User: What is the target, and where does the binder sit?

Advisor: It is a bacterial YCII-related domain-containing protein. The site spans a glycine-containing loop and the adjoining helix, a strand leading into an acidic loop, and the C-terminal tail. All structures and outcomes here are computed, so the rankings reflect predictions rather than measured affinities.

User: The target sequence is: MSDLPEITDAQMQEMLPSANPYSVVILRAGPKYGTAEAESVIWEHGRRNFALRAAGALSVVLPIIDDTDVCGVGIFDRDLQTTTALMEEDPGVMAGVFTFDVHPARGFPGDALPPEPV

The starting minibinder, 92 residues long, is: GLRRQLRAQRRRFLRVFKRKNVALFLIYSYQGQVVQDAAAVRAGIDPARFRRRIREDKRAIRRLKRKLGRLNKELRAVWAIIARLERLIAAQ

Structure prediction before any mutation:
């Protein structure tokens, strides 16, 4: 890691103003998580995530696989109000299987998940 | 006390349930990749790489299915503990 490229102050000044607005959703286990219906509801939540991706609203979705109560992270190409409304209609949220928080965020041009992990 | 024990077992139940849901997600993900890789092999696209990944994914699926068995057993055990604690509290 000692051979990271050098980034100048001028490069910083170019990069920071170019950030675009996004909304970040943190999805957590809700009061009905673990109930008999949760597995089928989680399936329908996943179906909606893929529909939101296809519509261009959900740019990144990451199911979280560690032992915490954080179940997912989503990056939305929509403002806070619109993202909140979209999440309120999520079947997992409506059923109480998940809760969510929405955070306004900034993303930098060119950020992407690599097509193959290293 | 009994209520503290109950809260701890309820938290344990949720952690084990999440491990189960994660295992199911990974199984579905690997199974889908196996289907895609098999199609690539039939089409002659990088068949040595995709045959290797199919073998790796099938091993991962077998391990995850065994893990599901253990997780289901633990969920039943924790559920029984919760039910007992709830009965003891109700009898106070």
């Amino acid at each position: 890691m000692s051979d990271l490229p050098e980034i100048t102050d001028a490069q910083m000044q170019e990069m920071l103003p170019s950030a675009n607005p996004y909304s970040v959703v943190i999805l957590r286990a809700g009061p009905k998580y673990g109930t008999a219906e949760a597995e089928s509801v989680i399936w329908e939540h996943g179906r909606r995530n893929f529909a939101l991706r296809a519509a261009g609203a959900l740019s990144v979705v990451l199911p979280i696989i560690d032992d915490t109560d954080v179940c997912g992270v989503g990056i939305f190409d929509r403002d806070l109000q619109t993202t909140t409304a979209l999440m309120e209609e999520d079947p997992g949220v409506m059923a109480g299987v998940f809760t969510f928080d929405v955070h306004p965020a900034r993303g930098f041009p060119g950020d992407a998940l690599p097509p193959e992990p290293v | 006390g009994l209520r503290r024990q109950l809260r701890a077992q309820r938290r344990r139940f949720l952690r084990v349930f999440k491990r189960k849901n994660v295992a199911l997600f990974l199984i579905y993900s690997y199974q889908g990749q196996v289907v895609q890789d098999a199609a690539a092999v039939r089409a002659g696209i990088d068949p040595a790489r995709f045959r290797r990944r199919i073998r790796e994914d099938k091993r991962a699926i077998r391990r995850l299915k065994r893990k599901l068995g253990r997780l289901n057993k633990e969920l039943r055990a924790v559920w029984a503990i919760i039910a007992r604690l709830e009965r003891l509290i109700a009898a106070q």

The first candidate makes Phe13Tyr and Leu14Glu in the binder's first helix, where Phe13 rests on target Gly34 and Leu14 on target Tyr33. What happens?

Advisor: The pair is predicted to be neutral, so the parent sequence, meaning the best design so far, stays. Tyr13 adds a hydrogen bond to the target's Gly34 backbone, and Glu14 lies against target Ala29 and Tyr33. The cost of drawing polar groups out of water may offset these additions.

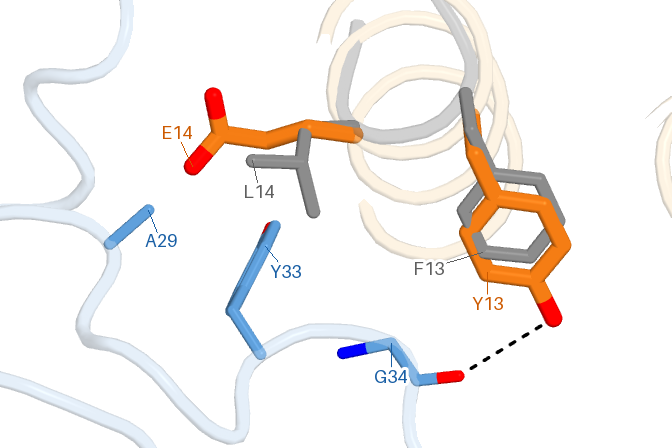
Phe13Tyr and Leu14Glu, with old side chains gray, new ones orange, and target Ala29, Tyr33 and Gly34 blue. The close-ups each come from a single predicted structure, whose polar contacts are dashed; the text goes by what most predictions agree on, which may be fewer bonds.

User: Binder Arg19, Lys20 and Arg49 form salt bridges with target Asp67, Glu39 and Glu116, respectively. What about Arg19His, Lys20Glu and Arg49Ser?

Advisor: That candidate ranks worse and cannot be placed reliably on the target. Removing positive charges and adding a negative one probably suits this acidic surface poorly, though no single change can be blamed.

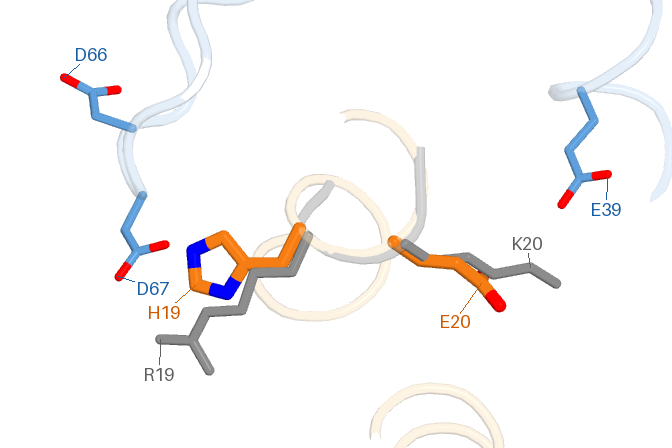
Arg19His and Lys20Glu, overlaid on the parent's pose near target Glu39 and Asp67.

User: And Phe17Leu with Lys18Glu? Binder Phe17 nestles among target Tyr33, Gly34, Ala38 and Ile42. Binder Lys18 touches target Tyr33, pairs with Asp66, and hydrogen-bonds to the backbone of Ile64, Asp66, Thr68 and Val70.

Advisor: Together they are predicted to weaken binding, and no dependable pose emerges. Glutamate cannot donate lysine's hydrogen bonds and would likely repel the acidic loop, while leucine may cover less of the neighboring patch.

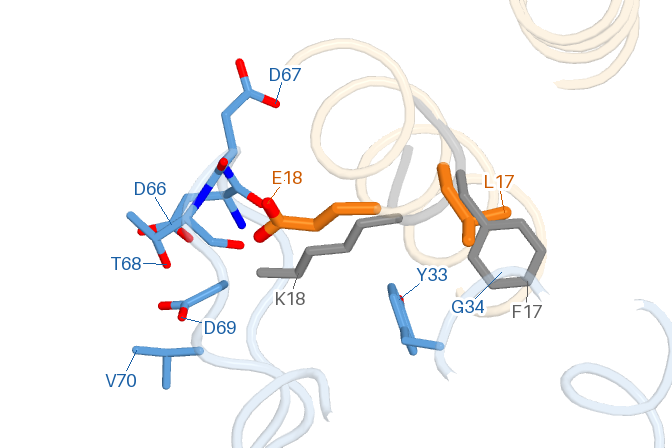
Phe17Leu and Lys18Glu, overlaid on the parent's pose beside target Tyr33, Gly34 and Asp66 through Val70.

User: What do Leu14Lys and Ala40Arg do? Binder Leu14 touches target Tyr33, while binder Ala40 has no stable partner.

Advisor: This candidate is superior by the score and becomes the parent sequence. Lys14 keeps the Tyr33 contact and hydrogen-bonds to the target's Gly30 backbone, while Arg40 makes no lasting contact. That bond or the added positive charge from either change could explain the gain.

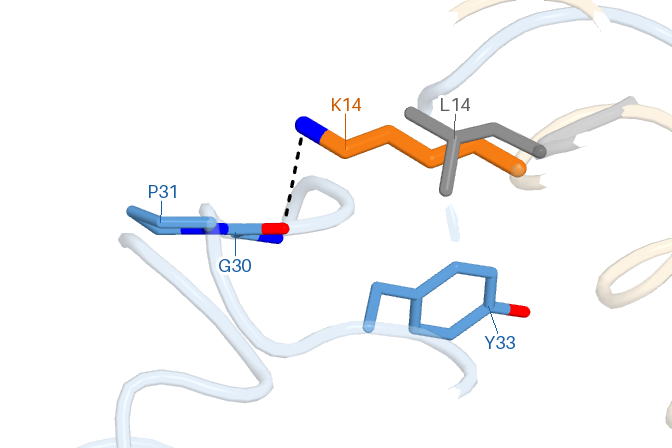
Leu14Lys beside target Gly30, Pro31 and Tyr33.

User: How about Phe17Met, Arg19His and Lys20Arg? The old ring covers the target patch from Tyr33 to Ile42, now including Glu39, and the basic residues pair with target Asp67 and Glu39.

Advisor: The combination ranks far worse, with its placement uncertain. Arginine preserves the charge at position 20, so losing the ring or the charge at 19 seems the likelier cause.

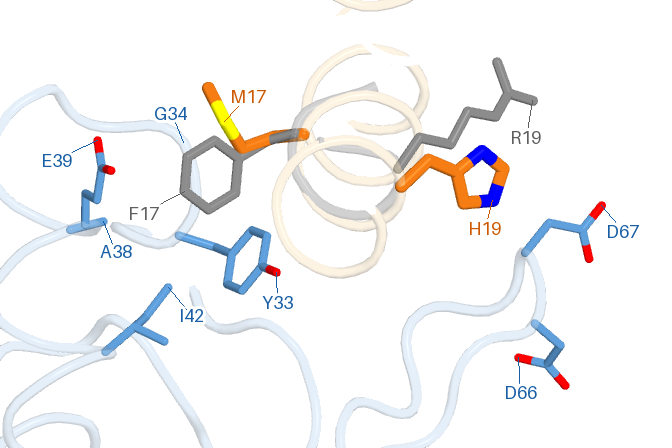
Phe17Met and Arg19His near target Tyr33, Ile42 and Asp67.

User: Binder Phe25 lies against target Pro63. How does Phe25Leu fare?

Advisor: It ranks about level, and the parent sequence stands. Leucine still reaches Pro63, suggesting that this hydrophobic contact does not require a ring.

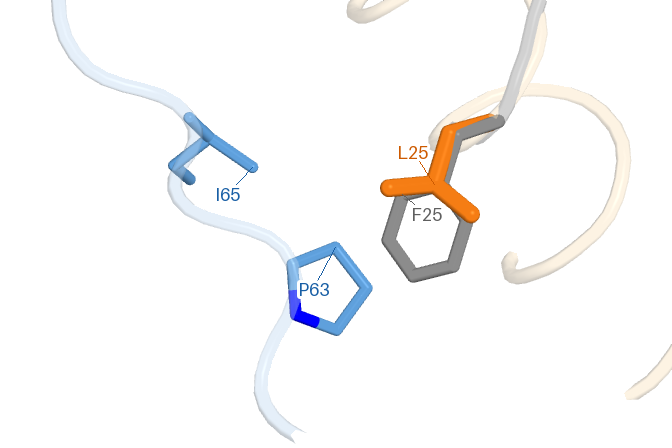
Phe25Leu beside target Pro63 and Ile65.

User: What of Arg15Leu with Phe17His? Binder Arg15 only grazes target Asp67, and Phe17 occupies its usual patch.

Advisor: These changes are expected to hurt. Leu15 meets target Thr68 and Asp69. His17 stays on target Tyr33 and Gly34, bonding to the latter's backbone, but gives up Ala38, Glu39 and Ile42. Nearby contacts also shift, yet the smaller, polar ring's retreat from the target helix is a plausible cause.

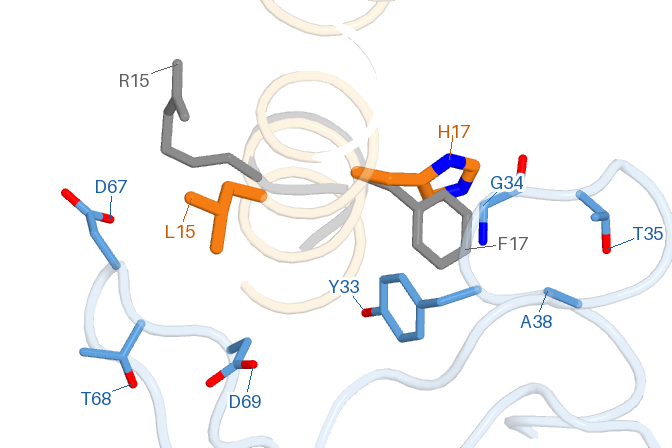
Arg15Leu and Phe17His near target Tyr33, Gly34, Thr68 and Asp69.

User: Suppose Phe17Trp and Lys18Val replace the ring on that patch and the lysine in the target's acidic loop?

Advisor: The result is far inferior by the score, and its contacts cannot be trusted. Valine lacks the reach and charge to engage the loop, and tryptophan may be too bulky, but their effects are not separated.

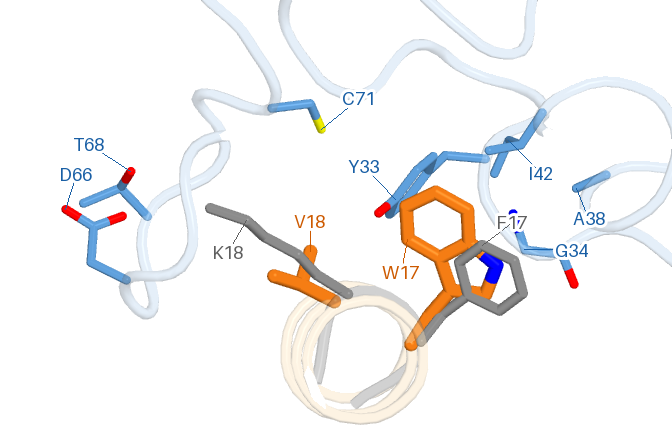
Phe17Trp and Lys18Val, overlaid on the parent's pose near target Tyr33, Ile42 and Asp66.

User: What does Phe13Leu do alone, where the binder's ring rests on target Gly34?

Advisor: It ranks far better and is carried forward. Leu13 still touches Gly34. Binder Lys18 gains target Cys71 while losing its bond to Ile64, binder Phe25 reaches target Ile65, and binder Arg40 pairs with target Glu116. The local contact does not explain the gain, though removing a rigid ring may let the helix settle differently.

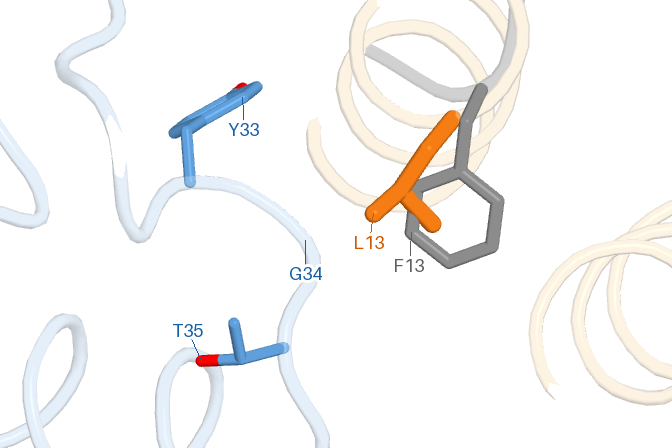
Phe13Leu beside target Tyr33, Gly34 and Thr35.

User: And Leu13Ser with Asn21Val? Binder Leu13 contacts target Gly34, and Asn21 brushes target Tyr33 and Ile42.

Advisor: The ranking hardly moves, so neither is kept. Ser13 hydrogen-bonds to the Gly34 backbone, perhaps compensating for leucine's packing, while Val21 remains a marginal contact.

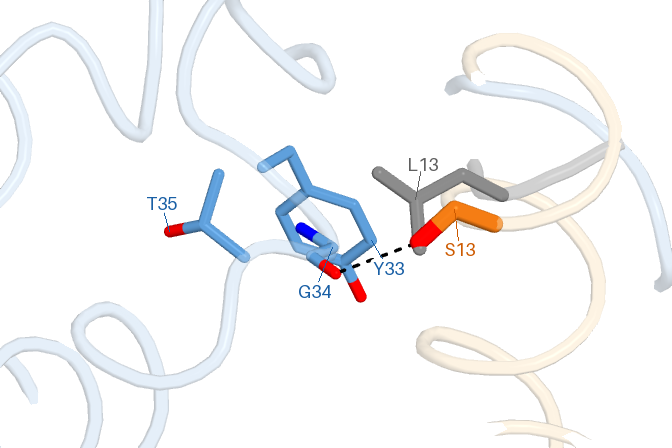
Leu13Ser beside target Tyr33, Gly34 and Thr35.

User: Consider Phe17Tyr with Trp79Ser. Phe17 spans the target's loop and helix. Trp79, on the binder's second helix, bonds to the target's Gly34 backbone and touches Ala36.

Advisor: This pair is predicted to be strongly deleterious. Tyr17 holds target Tyr33 and Gly34, adding a backbone bond, but leaves the helix, and Ser79 has no steady partner. Binder Leu13 also loses Gly34, and Lys18 its salt bridge to target Asp66. Either the added hydroxyl or the missing tryptophan could unsettle the interface.

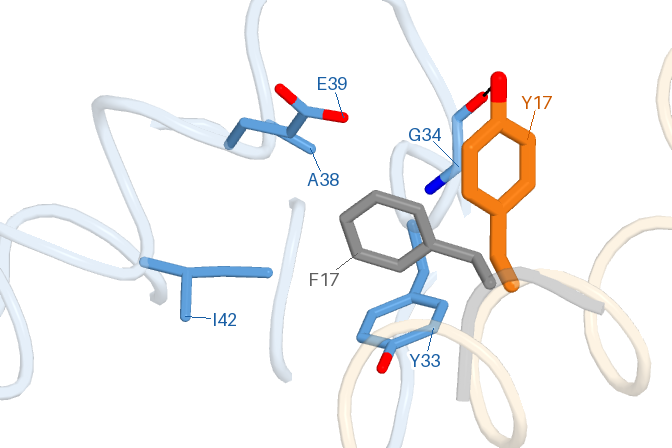
Phe17Tyr among target Tyr33, Gly34, Ala38, Glu39 and Ile42.

User: What if Phe17Ile is the only change to that patch?

Advisor: It is predicted to weaken binding greatly, leaving no reliable pose. This isolates position 17 and suggests that hydrophobicity is not enough: a short, branched side chain probably cannot span the surface that the flat ring covers.

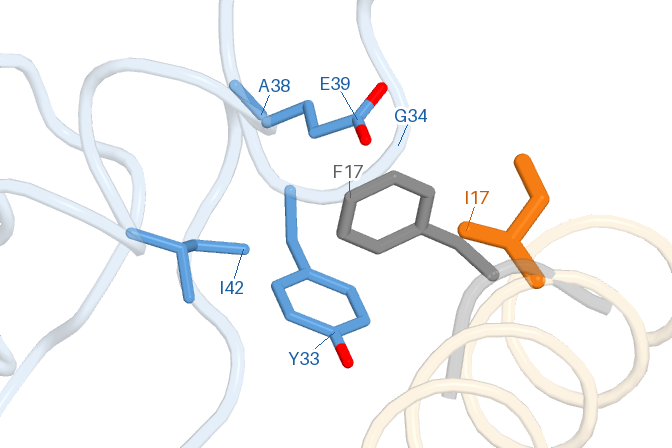
Phe17Ile among target Tyr33, Gly34, Ala38, Glu39 and Ile42.

User: Binder Lys18 reaches into the target's acidic loop, and Val22 sits against target Ile65. How do Lys18Tyr and Val22Phe compare?

Advisor: They rank far worse, without a trustworthy binding arrangement. Tyrosine removes the charge that complements the loop, and phenylalanine may crowd Ile65.

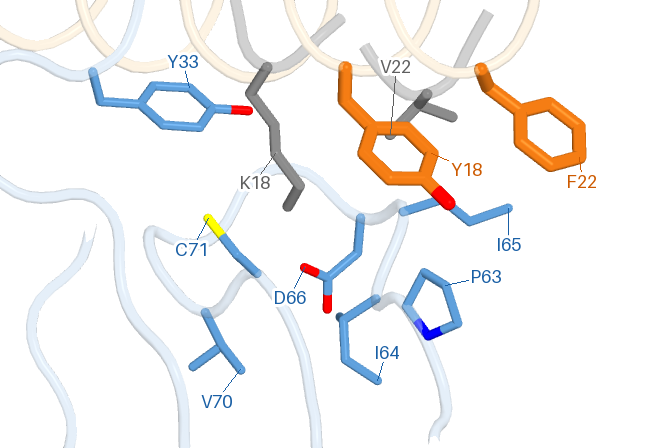
Lys18Tyr and Val22Phe near target Tyr33, Ile65, Asp66 and Val70.

User: What about Leu13Arg, Leu24Ile and Asp46Asn? Binder Leu13 touches target Gly34, Leu24 skims target Glu39, and Asp46, in the binder's connecting loop, has no stable contact.

Advisor: This candidate ranks better and takes over as the parent sequence. Arg13 lies along target Gly34 and Thr35 and bonds to the Pro31 backbone. Ile24 makes no steady contact, and Asn46 just reaches target Val118. Binder Ile45 now meets Val118 too, while binder Lys18 regains its bond to target Ile64 and Arg49 its bridge to target Glu116. Arginine's long stem and hydrogen-bonding tip plausibly suit the loop, but the three changes share the result.

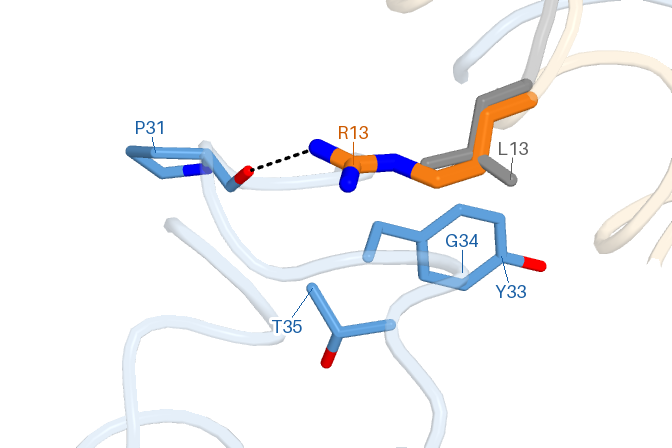
Leu13Arg beside target Pro31, Gly34 and Thr35.

User: How does Lys18Arg fare, given the lysine's bonds to the acidic loop and its contacts with target Tyr33 and Cys71?

Advisor: It is predicted to be neutral, so lysine stays. Arg18 preserves those interactions and also touches target Asp67, with some contacts traded nearby. The loop appears to accept either long, positive hydrogen-bond donor.

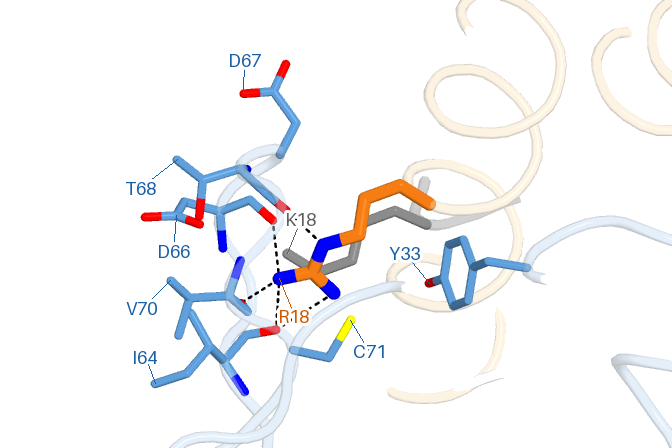
Lys18Arg with target Tyr33, Ile64, Asp66, Thr68 and Val70.

User: And Arg13Leu with Arg49Phe? Binder Arg13 engages target Pro31, Gly34 and Thr35. Binder Arg49 pairs with target Glu116 and bonds to the Pro117 backbone.

Advisor: That candidate is inferior by the score. Leu13 retains only Gly34, and Phe49 has no lasting hold on the tail. Lost polar contacts and positive charge at either site could account for it.

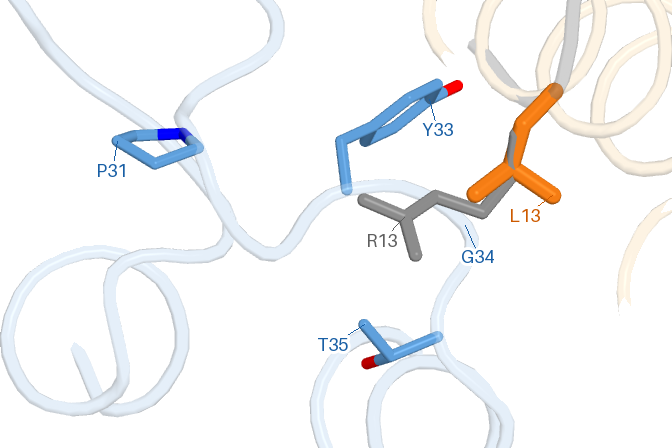
Arg13Leu beside target Pro31, Gly34 and Thr35.

User: What follows from Arg13His, Val22Trp and Trp79Asn? Arg13 lies along the target's Pro31 loop, Val22 meets target Ile65, and Trp79 contacts target Gly34, Thr35, Ala36 and Glu39.

Advisor: They are expected to hurt considerably. His13 keeps only Gly34, and Asn79 disengages. Trp22 touches target Pro63 and Ile65, but binder Phe25 loses Ile65, Lys18 loses target Cys71, and Asn21 its bond to target Tyr33. Crowding at position 22 may compound the losses around Gly34.

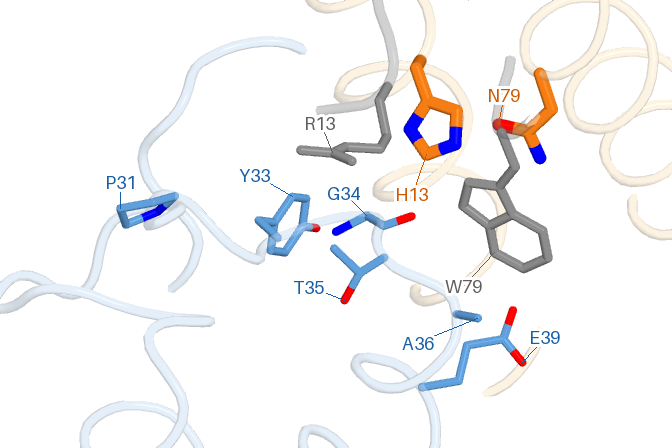
Arg13His and Trp79Asn near target Pro31, Gly34, Thr35, Ala36 and Glu39.

User: Leu75, on the binder's second helix, makes only glancing contact with target Gly34 and Glu39. What does Leu75Asn do?

Advisor: It is predicted to be deleterious. Asn75 has no stable target contact, and binder Arg13 loses target Pro31, Gly34 and Thr35, although Lys14 picks up target Gly30 and Pro31. The leucine may act as a hydrophobic support that positions neighboring interface residues.

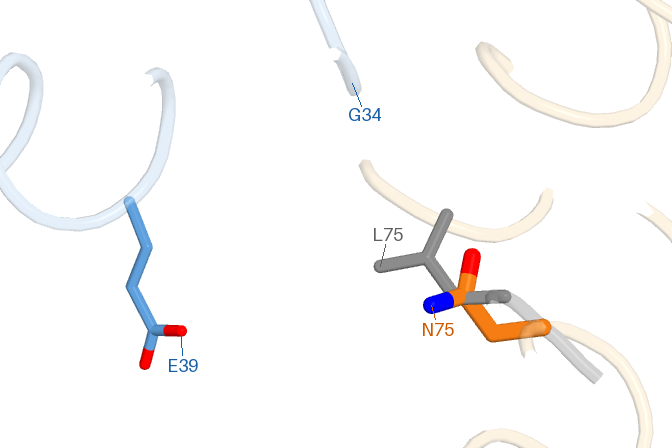
Leu75Asn near target Gly34 and Glu39.

User: What about Lys20Arg, Asn21Asp and Tyr28Thr? Binder Lys20 pairs with target Glu39, Asn21 bonds to target Tyr33 and touches Ile42, and Tyr28 leans on target Trp43.

Advisor: The candidate roughly ties with the parent sequence, which is retained. Arg20 keeps the salt bridge, Asp21 only grazes Tyr33, and Thr28 loses Trp43. The contacts at 21 and 28 seem dispensable, unless the arginine masks their loss.

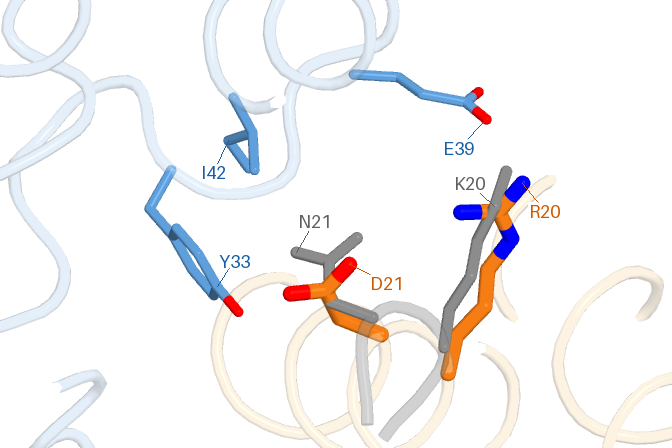
Lys20Arg and Asn21Asp near target Tyr33, Glu39 and Ile42.

User: Which design ranks best overall?

Advisor: It is the one carrying Phe13Arg, Leu14Lys, Leu24Ile, Ala40Arg and Asp46Asn relative to the start. It ranks far better than the starting design, and its interface is predicted with confidence.

Its sequence is: GLRRQLRAQRRRRKRVFKRKNVAIFLIYSYQGQVVQDAARVRAGINPARFRRRIREDKRAIRRLKRKLGRLNKELRAVWAIIARLERLIAAQ

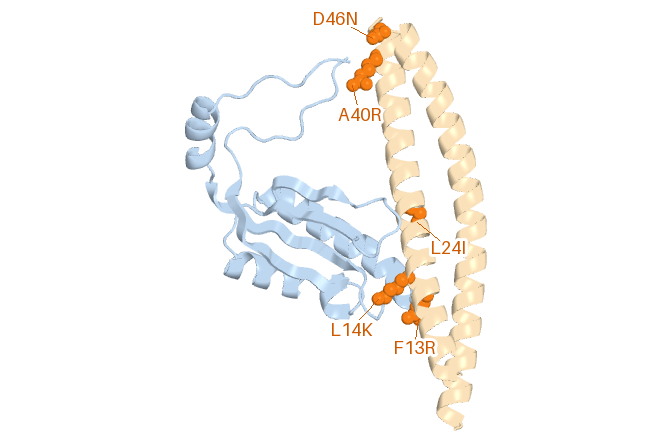
The whole final complex, with the target pale blue, the binder pale orange, and side chains that differ from the start as orange spheres.

User: What does this target want from a binder?

Advisor: The predictions favor two adjacent anchors on the binder's first helix. Phe17 bridges target Tyr33 and the helix bearing Ile42, and every candidate replacing it ranks lower. Lysine or arginine at 18 supplies charge and hydrogen bonds to the loop around target Asp66.

Near target Gly34, they favor binder Trp79 and a supporting Leu75. At binder position 13, leucine far outranks phenylalanine, and arginine features in the best combination. Against target Pro63 and Ile65, the favored residues are a compact Val22 and either phenylalanine or leucine at 25. Basic binder residues match the target's acids: Arg19 with Asp67, Lys20 with Glu39, and Arg40, Arg49 and Arg53 with Glu116.

The predictions argue against replacing Phe17 or putting a polar asparagine at 75. They also disfavor losing the positive charge at 18, stripping salt bridges, enlarging Val22 and shrinking Trp79, though those warnings rest on combined changes.